# A minibinder for a hydrogenase maturation protease

The binder covers a largely helical surface of a hydrogenase maturation protease from Desulfovibrionales, where exposed hydrophobic side chains lie among charged and polar ones.

Target sequence: MNDVRTIVLGIGNPLLQDDRAGLEVARRVFELGLSVDTQELYTVGFEVMDRLMSYDRAFIVDACRLGNKPGTVMEVRIEDIFSSKSLASSHAITLGATLKTAYQLFPDEMPGELRIFLIEVERIDEFTDIMSPCVDQAVQQAVDIISATISPVPVSHTGGKNLTAC

Starting binder, 74 residues: EFTLEEIIELLEKLLKKQGLSPEDTEIITEVFKQMMQEFEEKSESEEEDEEDSVSSDDAKDKIKDRLQEIVEEQ

Modelled complex:
């Protein structure tokens, strides 16, 4: 009876420069006023599983340091996080393990659609809430992708939008 | 009802049935074990009188209940 129940879960450290990127995505999505839930998590554990249950669709956003160009936004699968020994962050490994376990144990309660975005950071070595410009731009890129997925055609009429402009 | 070791062994068997490699299974079970031990230590060593770790405790209980169901089905 309900529409697609959606959650955007942002993960990060709000006091560690670019490591706040995922939190900022969730905050900006919240500010858009879309019909979705948003949550911010500072740590990864069983709480992730509980936060996702009962939703039809979930977006998870986290920072990473995988050696790509800073400010790169990557969409990954659980298998990419979970099985990759090359991930730089231990909470990324914990996230992947938690998600895999949850889907194995509760396949009918976990979201049928799960999309995971990682944002390559530039700097995480200062105690500050100011992100690097390239990471700030990546945050907005992720917000745009997520919001477009949630509301693919939010126009009341076709003013100003180009279709298939390539 | 089940010890942490028994829960971990059950999870290992379930993951192997699902086709996970031994390496991936070990990663998951080690992370799971660490998370379970962290919650056990928290509830024993701290007297958190007003604590909102309810969602984490709920997930832990759900996992234990689900694993017990799987054992009983076998």
């Amino acid at each position: 009876m309900n529409d697609v129940r959606t959650i955007v879960l942002g993960i990060g450290n709000p006091l560690l420069q670019d490591d706040r990127a995922g939190l900022e995505v969730a905050r900006r999505v919240f500010e858009l006023g879309l019909s979705v839930d948003t949550q911010e998590l500072y740590t990864v554990g069983f709480e992730v599983m509980d936060r996702l249950m009962s939703y039809d669709r979930a977006f998870i956003v986290d920072a990473c340091r995988l050696g790509n160009k800073p400010g790169t936004v990557m969409e990954v699968r659980i298998e990419d996080i979970f099985s990759s020994k090359s991930l730089a962050s231990s909470h990324a490994i914990t996230l992947g393990a938690t998600l895999k376990t949850a889907y194995q144990l509760f396949p009918d309660e976990m979201p049928g659609e799960l999309r995971i975005f990682l944002i390559e950071v530039e700097r995480i070595d200062e105690f500050t809430d100011i992100m690097s410009p390239c990471v700030d731009q990546a945050v907005q890129q992720a917000v745009d992708i997520i919001s477009a997925t949630i509301s693919p055609v939010p126009v009341s009429h076709t003013g100003g939008k180009n279709l298939t402009a390539c | 009802e089940f010890t942490l070791e028994e829960i971990i062994e059950l999870l290992e068997k379930l993951l192997k049935k699902q086709g996970l490699s031994p390496e991936d299974t070990e990663i998951i079970t080690e992370v799971f074990k660490q998370m379970m031990q962290e919650f056990e230590e928290k509830s024993e060593s701290e007297e958190e009188d007003e604590e909102d770790s309810v969602s984490s405790d709920d997930a832990k209980d759900k996992i234990k209940d689900r694993l017990q169901e799987i054992v009983e089905e076998q």

All structures and binding effects here come from computation, not experiment. Each trial mutates the template, the best design so far, and is compared with it. Mutations always name binder residues.

## The edges of the site

Is the S55→R variant predicted to bind better or worse than the template? Neither; it is about the same. The helix 3 serine only grazes the target's D50 and R51, and arginine finds no lasting partner.

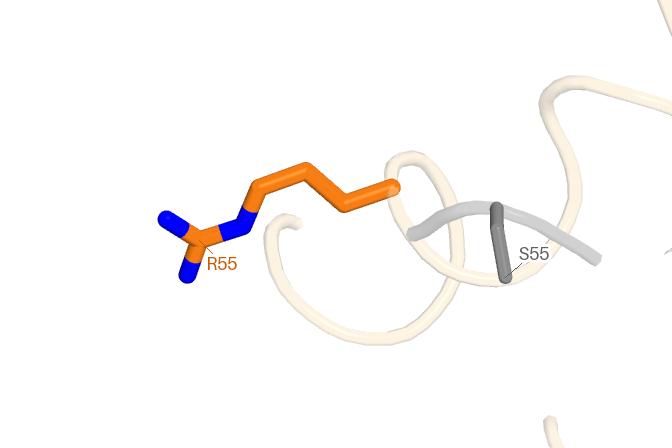
S55→R with the old binder laid onto the new pose: old side chain gray, new one orange, and no target residue (blue in these close-ups) near enough to draw. Throughout, dashed lines are the polar contacts of just the one model drawn; the discussion ignores those that don't recur across predictions.

Does D24→E make a stronger or a weaker binder? Neither; predicted binding is equivalent. Both acids rest against the target's F82 from helix 2, and the mutation is set aside.

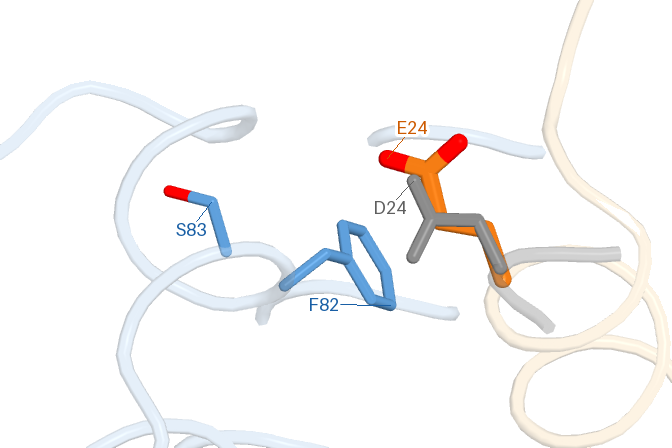
D24→E with target F82 and S83.

Which way does predicted affinity move with Q18→H + S56→Y? Downward. Originally Q18 meets the target's Q104 and S56 brushes its E47. The variant cannot be placed reliably, so contacts offer no explanation.

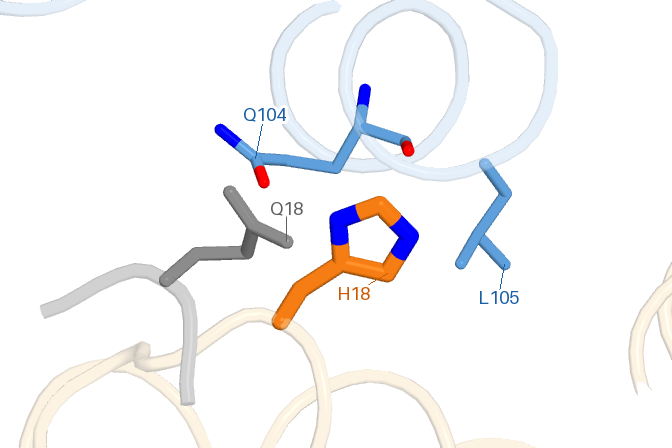
Q18→H with target Q104 and L105.

## Across the helical face

Does I28→V + S55→R + A59→M impair binding? No, predicted binding improves, and this becomes the template. Valine keeps the target's F82 and A97 but lets go of K100. Arginine now forms a salt bridge with target D50, despite the like charge of nearby R51. Alanine reaches only the target's F46, whereas methionine extends to D50 and M53. That wider coverage may help, though the mutations are not separated here.

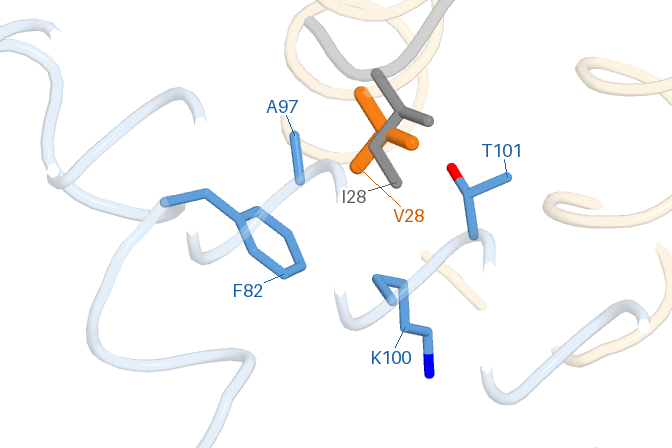
I28→V with target F82, A97, K100 and T101.

Does D24→E enhance binding on this new template? No, it reduces predicted binding. Either acid touches the target's F82 and S83, so the contacts do not explain why a previously neutral mutation now has a cost.

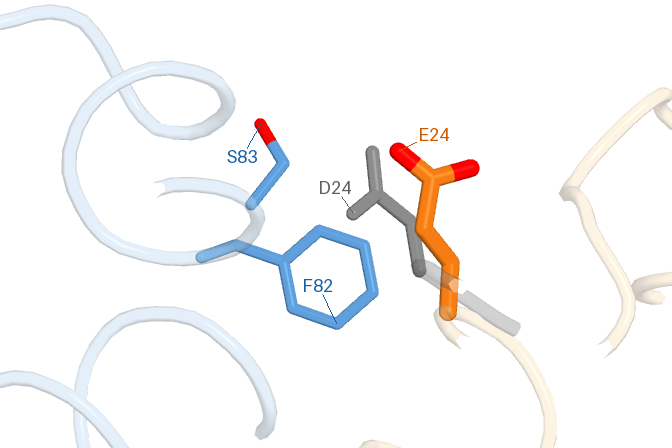
D24→E with target F82 and S83.

Is it true that the L11→I variant and the template bind about equally? True, as modelled, and the template stays. Both isomers reach from helix 1 to the target's T101, and losing the contact between binder L15 and target Q104 has no evident cost.

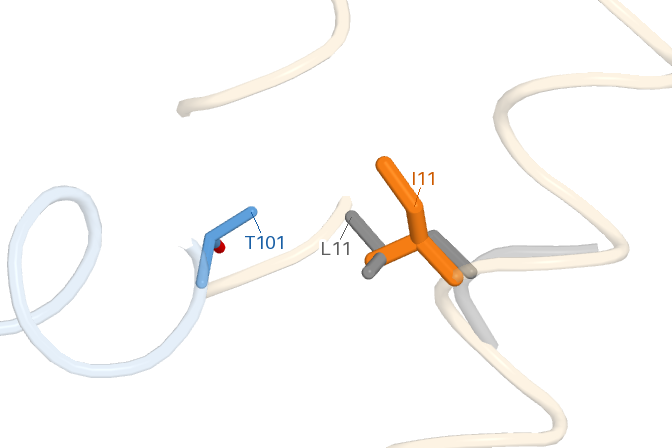
L11→I with target T101.

Would the D24→F variant bind better or worse? Worse; predicted binding drops. The ring meets the same target residues as aspartate, F82 and S83. Since glutamate also falls short on this template, a short acid may suit the spot best.

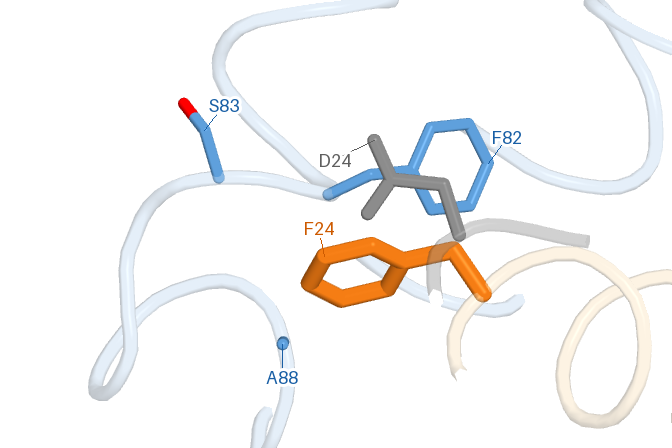
D24→F with target F82, S83 and A88.

Is M35→V + K62→W a stronger or a weaker binder? A far weaker one, by prediction. Valine stays against the target's G45 and F46 but misses T98. Tryptophan keeps the target's M53 and F106 but cannot replace lysine's salt bridge to E109. Lost reach, lost charge or both could be responsible.

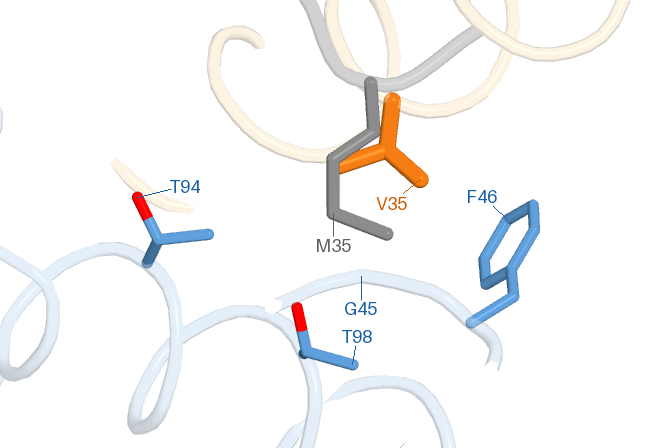
M35→V with target G45, F46, T94 and T98.

Where does L11→F + K42→I take predicted affinity? Upward, and both mutations enter the template. Phenylalanine keeps the target's T101 and adds L105, a good hydrophobic partner for a ring. Position 42 has no stable contact before or after, making F11 the likelier contributor, though it is not tested alone. Nearby, binder F32 and M36 leave target F46 while S56 joins it.

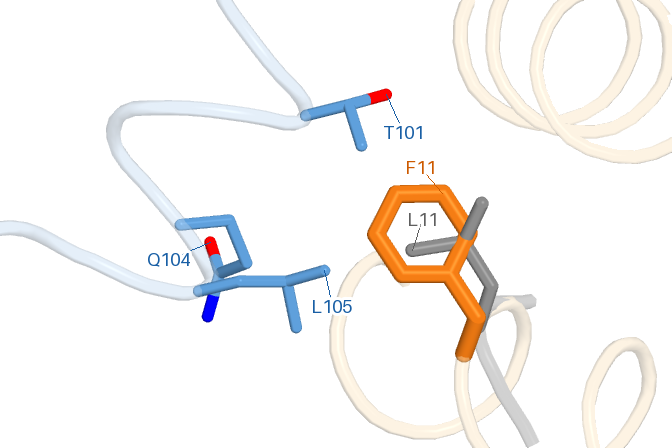
L11→F with target T101, Q104 and L105.

Does K16→V + D24→T impair binding? Yes, predicted binding is severely impaired. Position 16 stays clear of the target, and threonine touches target F82 as aspartate does. Binder V31, M35 and S56 lose contacts with target T94, M49 and F46, respectively. This fits a preference for D24, but K16→V may share the blame.

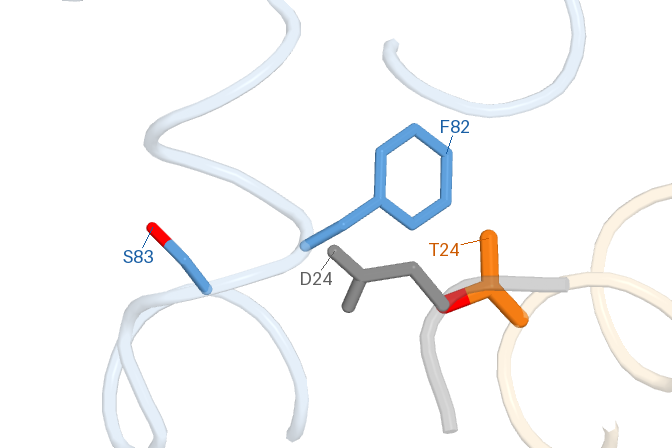
D24→T with target F82 and S83.

## Helix 3 and its neighbors

Does V28→I + K62→G + I63→D enhance binding? No, predicted binding falls sharply, and the binder adopts a different pose. Isoleucine touches the same target residues as valine. Glycine gives up the target's M53, F106 and E109. Aspartate leaves the target's L105 and F106 for G45 and F46, hydrogen bonding to the F46 backbone. Stripping hydrophobic cover from L105 and F106 probably unseats the helix.

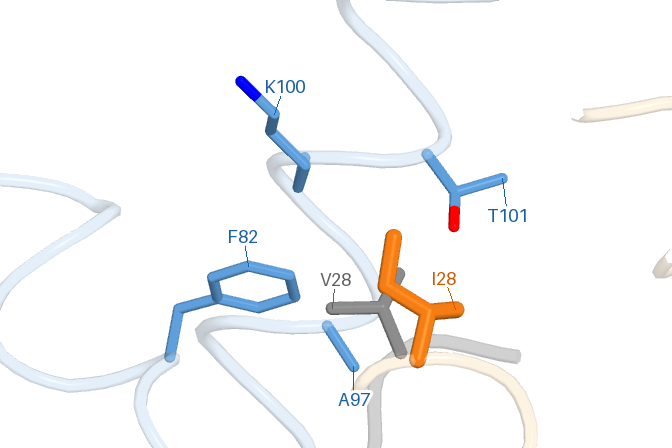
V28→I with target F82, A97, K100 and T101.

Is it true that E23→D + I63→V binds about as well as the template? False; it is predicted to bind worse. Neither acid at 23 holds a contact in this comparison. Valine retains the target's L105 and F106 and adds F46, while binder S56 loses F46. The contacts give no clear cause.

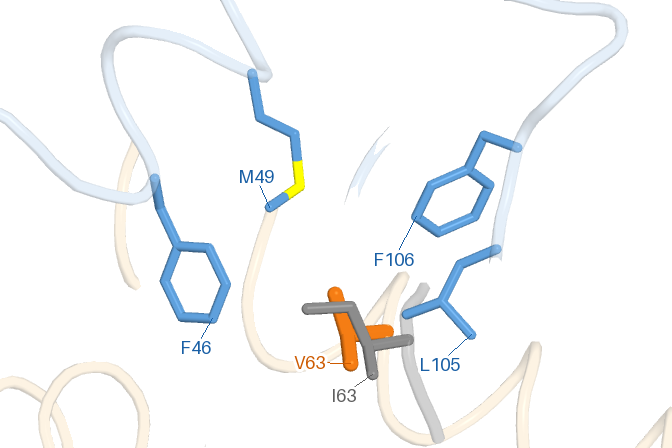
I63→V with target F46, M49, L105 and F106.

Should the D52→L variant bind better or worse? Better; predicted binding improves, and it becomes the template. Aspartate has no steady partner, whereas leucine settles against the target's F46. Covering more of that ring likely helps, as may removing an acid near target E47.

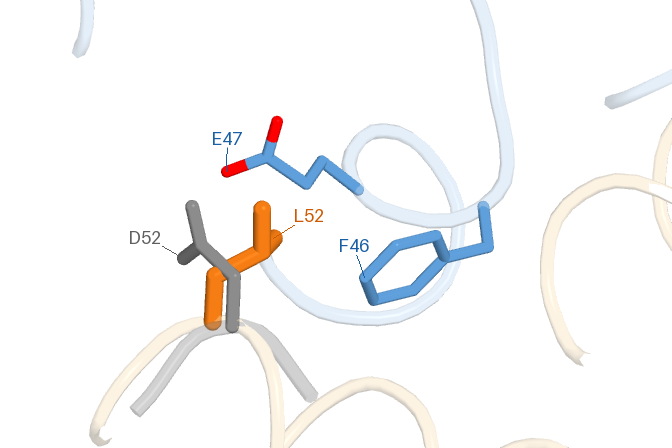
D52→L with target F46 and E47.

Does M59→V give a stronger or a weaker binder? A much weaker one, as computed. Methionine spans the target's F46, M49, D50 and M53; valine reaches only F46, and binder S56 slips off that ring. This single mutation suggests that the long, flexible side chain fills space that a short, branched one cannot.

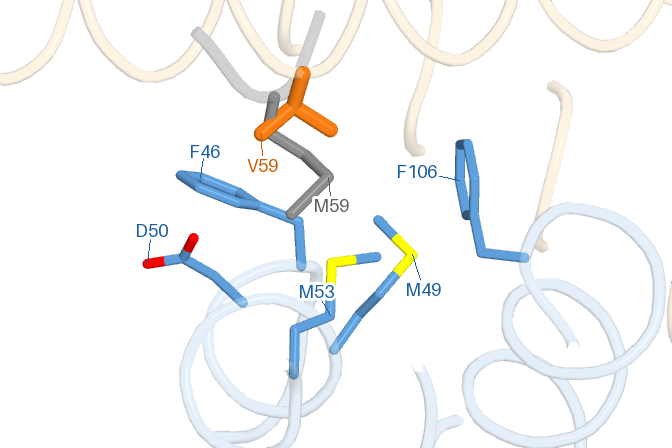
M59→V with target F46, M49, D50, M53 and F106.

In which direction does L52→R + R55→K + I70→A shift predicted affinity? Nowhere; it stays put, as does the template. Arginine at 52 still lies against the target's F46 and adds a salt bridge to E47. Lysine keeps the bridge to target D50 but loses F46, and alanine gives up only a glancing touch on target L105. Gains and losses may cancel.

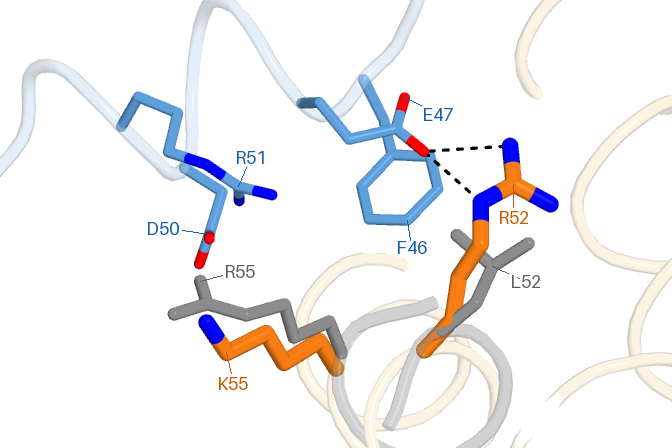
R55→K and L52→R with target F46, E47, D50 and R51.

## Around the target's Q104 and F46

Does F11→M + L14→K + R55→Q impair binding? Yes, heavily, in the prediction. Methionine keeps the target's T101 and L105, and lysine keeps its Q104, though with a charge replacing a hydrophobic side chain. Glutamine stays on target F46 but loses the D50 salt bridge. That is the clearest loss, but the other mutations may contribute.

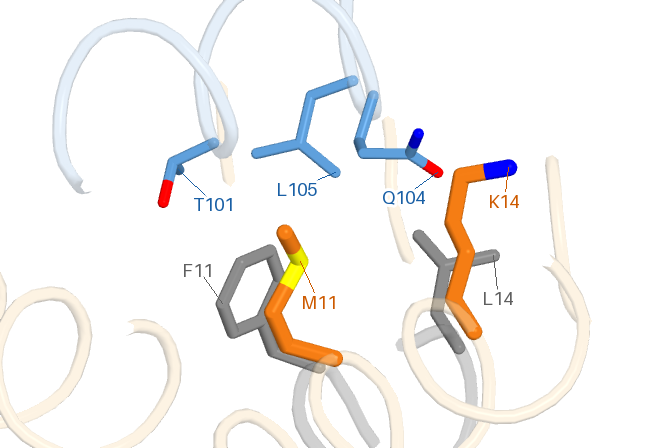
F11→M and L14→K with target T101, Q104 and L105.

Does S56→E enhance binding? No, it greatly reduces predicted binding. Serine sits against the target's F46, but glutamate makes no lasting contact, and binder L52 loses the ring too. A larger, negative side chain probably fits poorly beside this aromatic residue and the target's nearby acids.

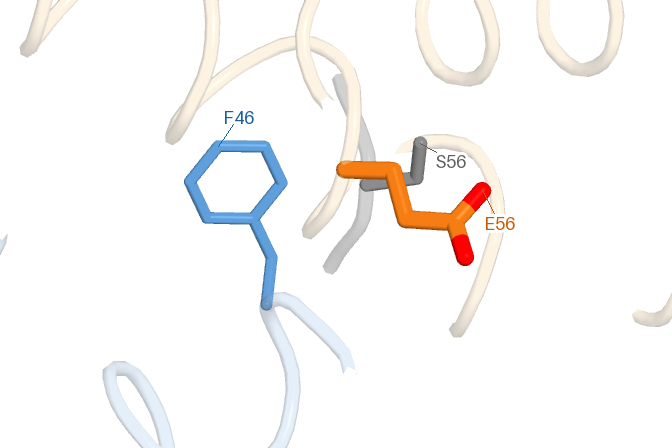
S56→E with target F46.

Is it true that L14→V + F32→E + F39→Y matches the template? False; it is predicted to bind far worse. Valine only skims the target's Q104, which leucine contacts. Glutamate trades the ring's contact with target T101 for a hydrogen bond. Tyrosine stays on target F46, but binder S56 and M59 lose it. Putting a charge among hydrophobic side chains at 32 is a plausible cause, though not an isolated one.

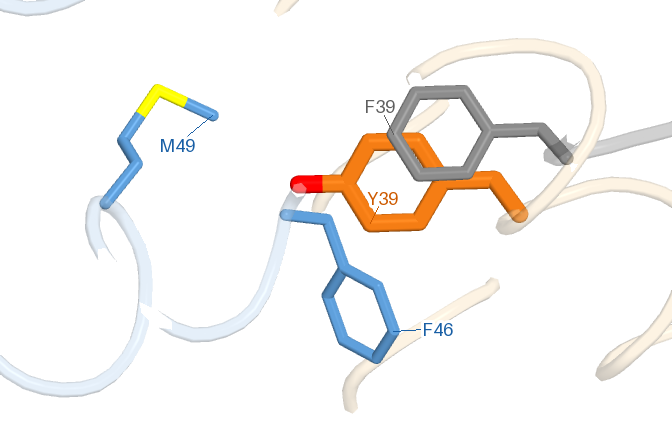
F39→Y with target F46 and M49.

## What this target wants

The best design carries L11→F + I28→V + K42→I + D52→L + S55→R + A59→M. It is predicted to bind far better than the start, with a confidently modelled interface.

Final sequence: EFTLEEIIELFEKLLKKQGLSPEDTEIVTEVFKQMMQEFEEISESEEEDEELSVRSDDMKDKIKDRLQEIVEEQ

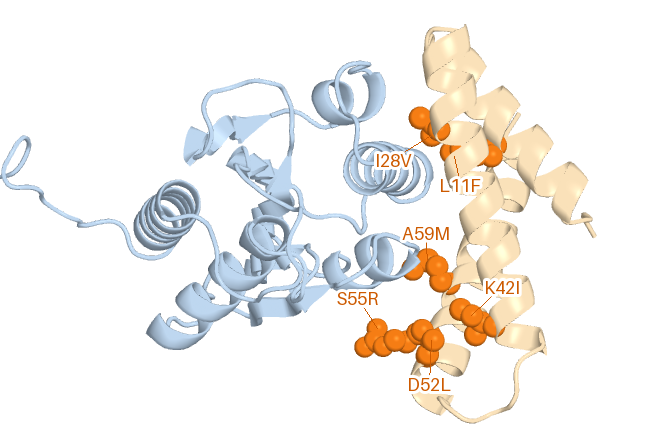
The final complex, with the target pale blue, the binder pale orange and side chains that differ from the start as orange spheres.

The predictions favor surrounding the target's F46 with binder M35, F39, L52, a small S56 and a long M59. Single mutations support leucine over aspartate at 52, serine over glutamate at 56 and methionine over valine at 59.

With less certainty, since the evidence comes from combined mutations, they favor hydrophobic cover for the target's T101, L105 and F106 from binder F11, F32 and I63. They also favor positive side chains at binder 55 and 62, paired with target D50 and E109. Beside the target's F82, binder D24 is matched or preferred over every replacement tried, and V28 supplies hydrophobic contact.

The changes to avoid, by these predictions, are shortening binder M59, putting an acid at 56 and replacing D24, and probably also placing acids at 32 or 63 or removing the positive charges at 55 and 62.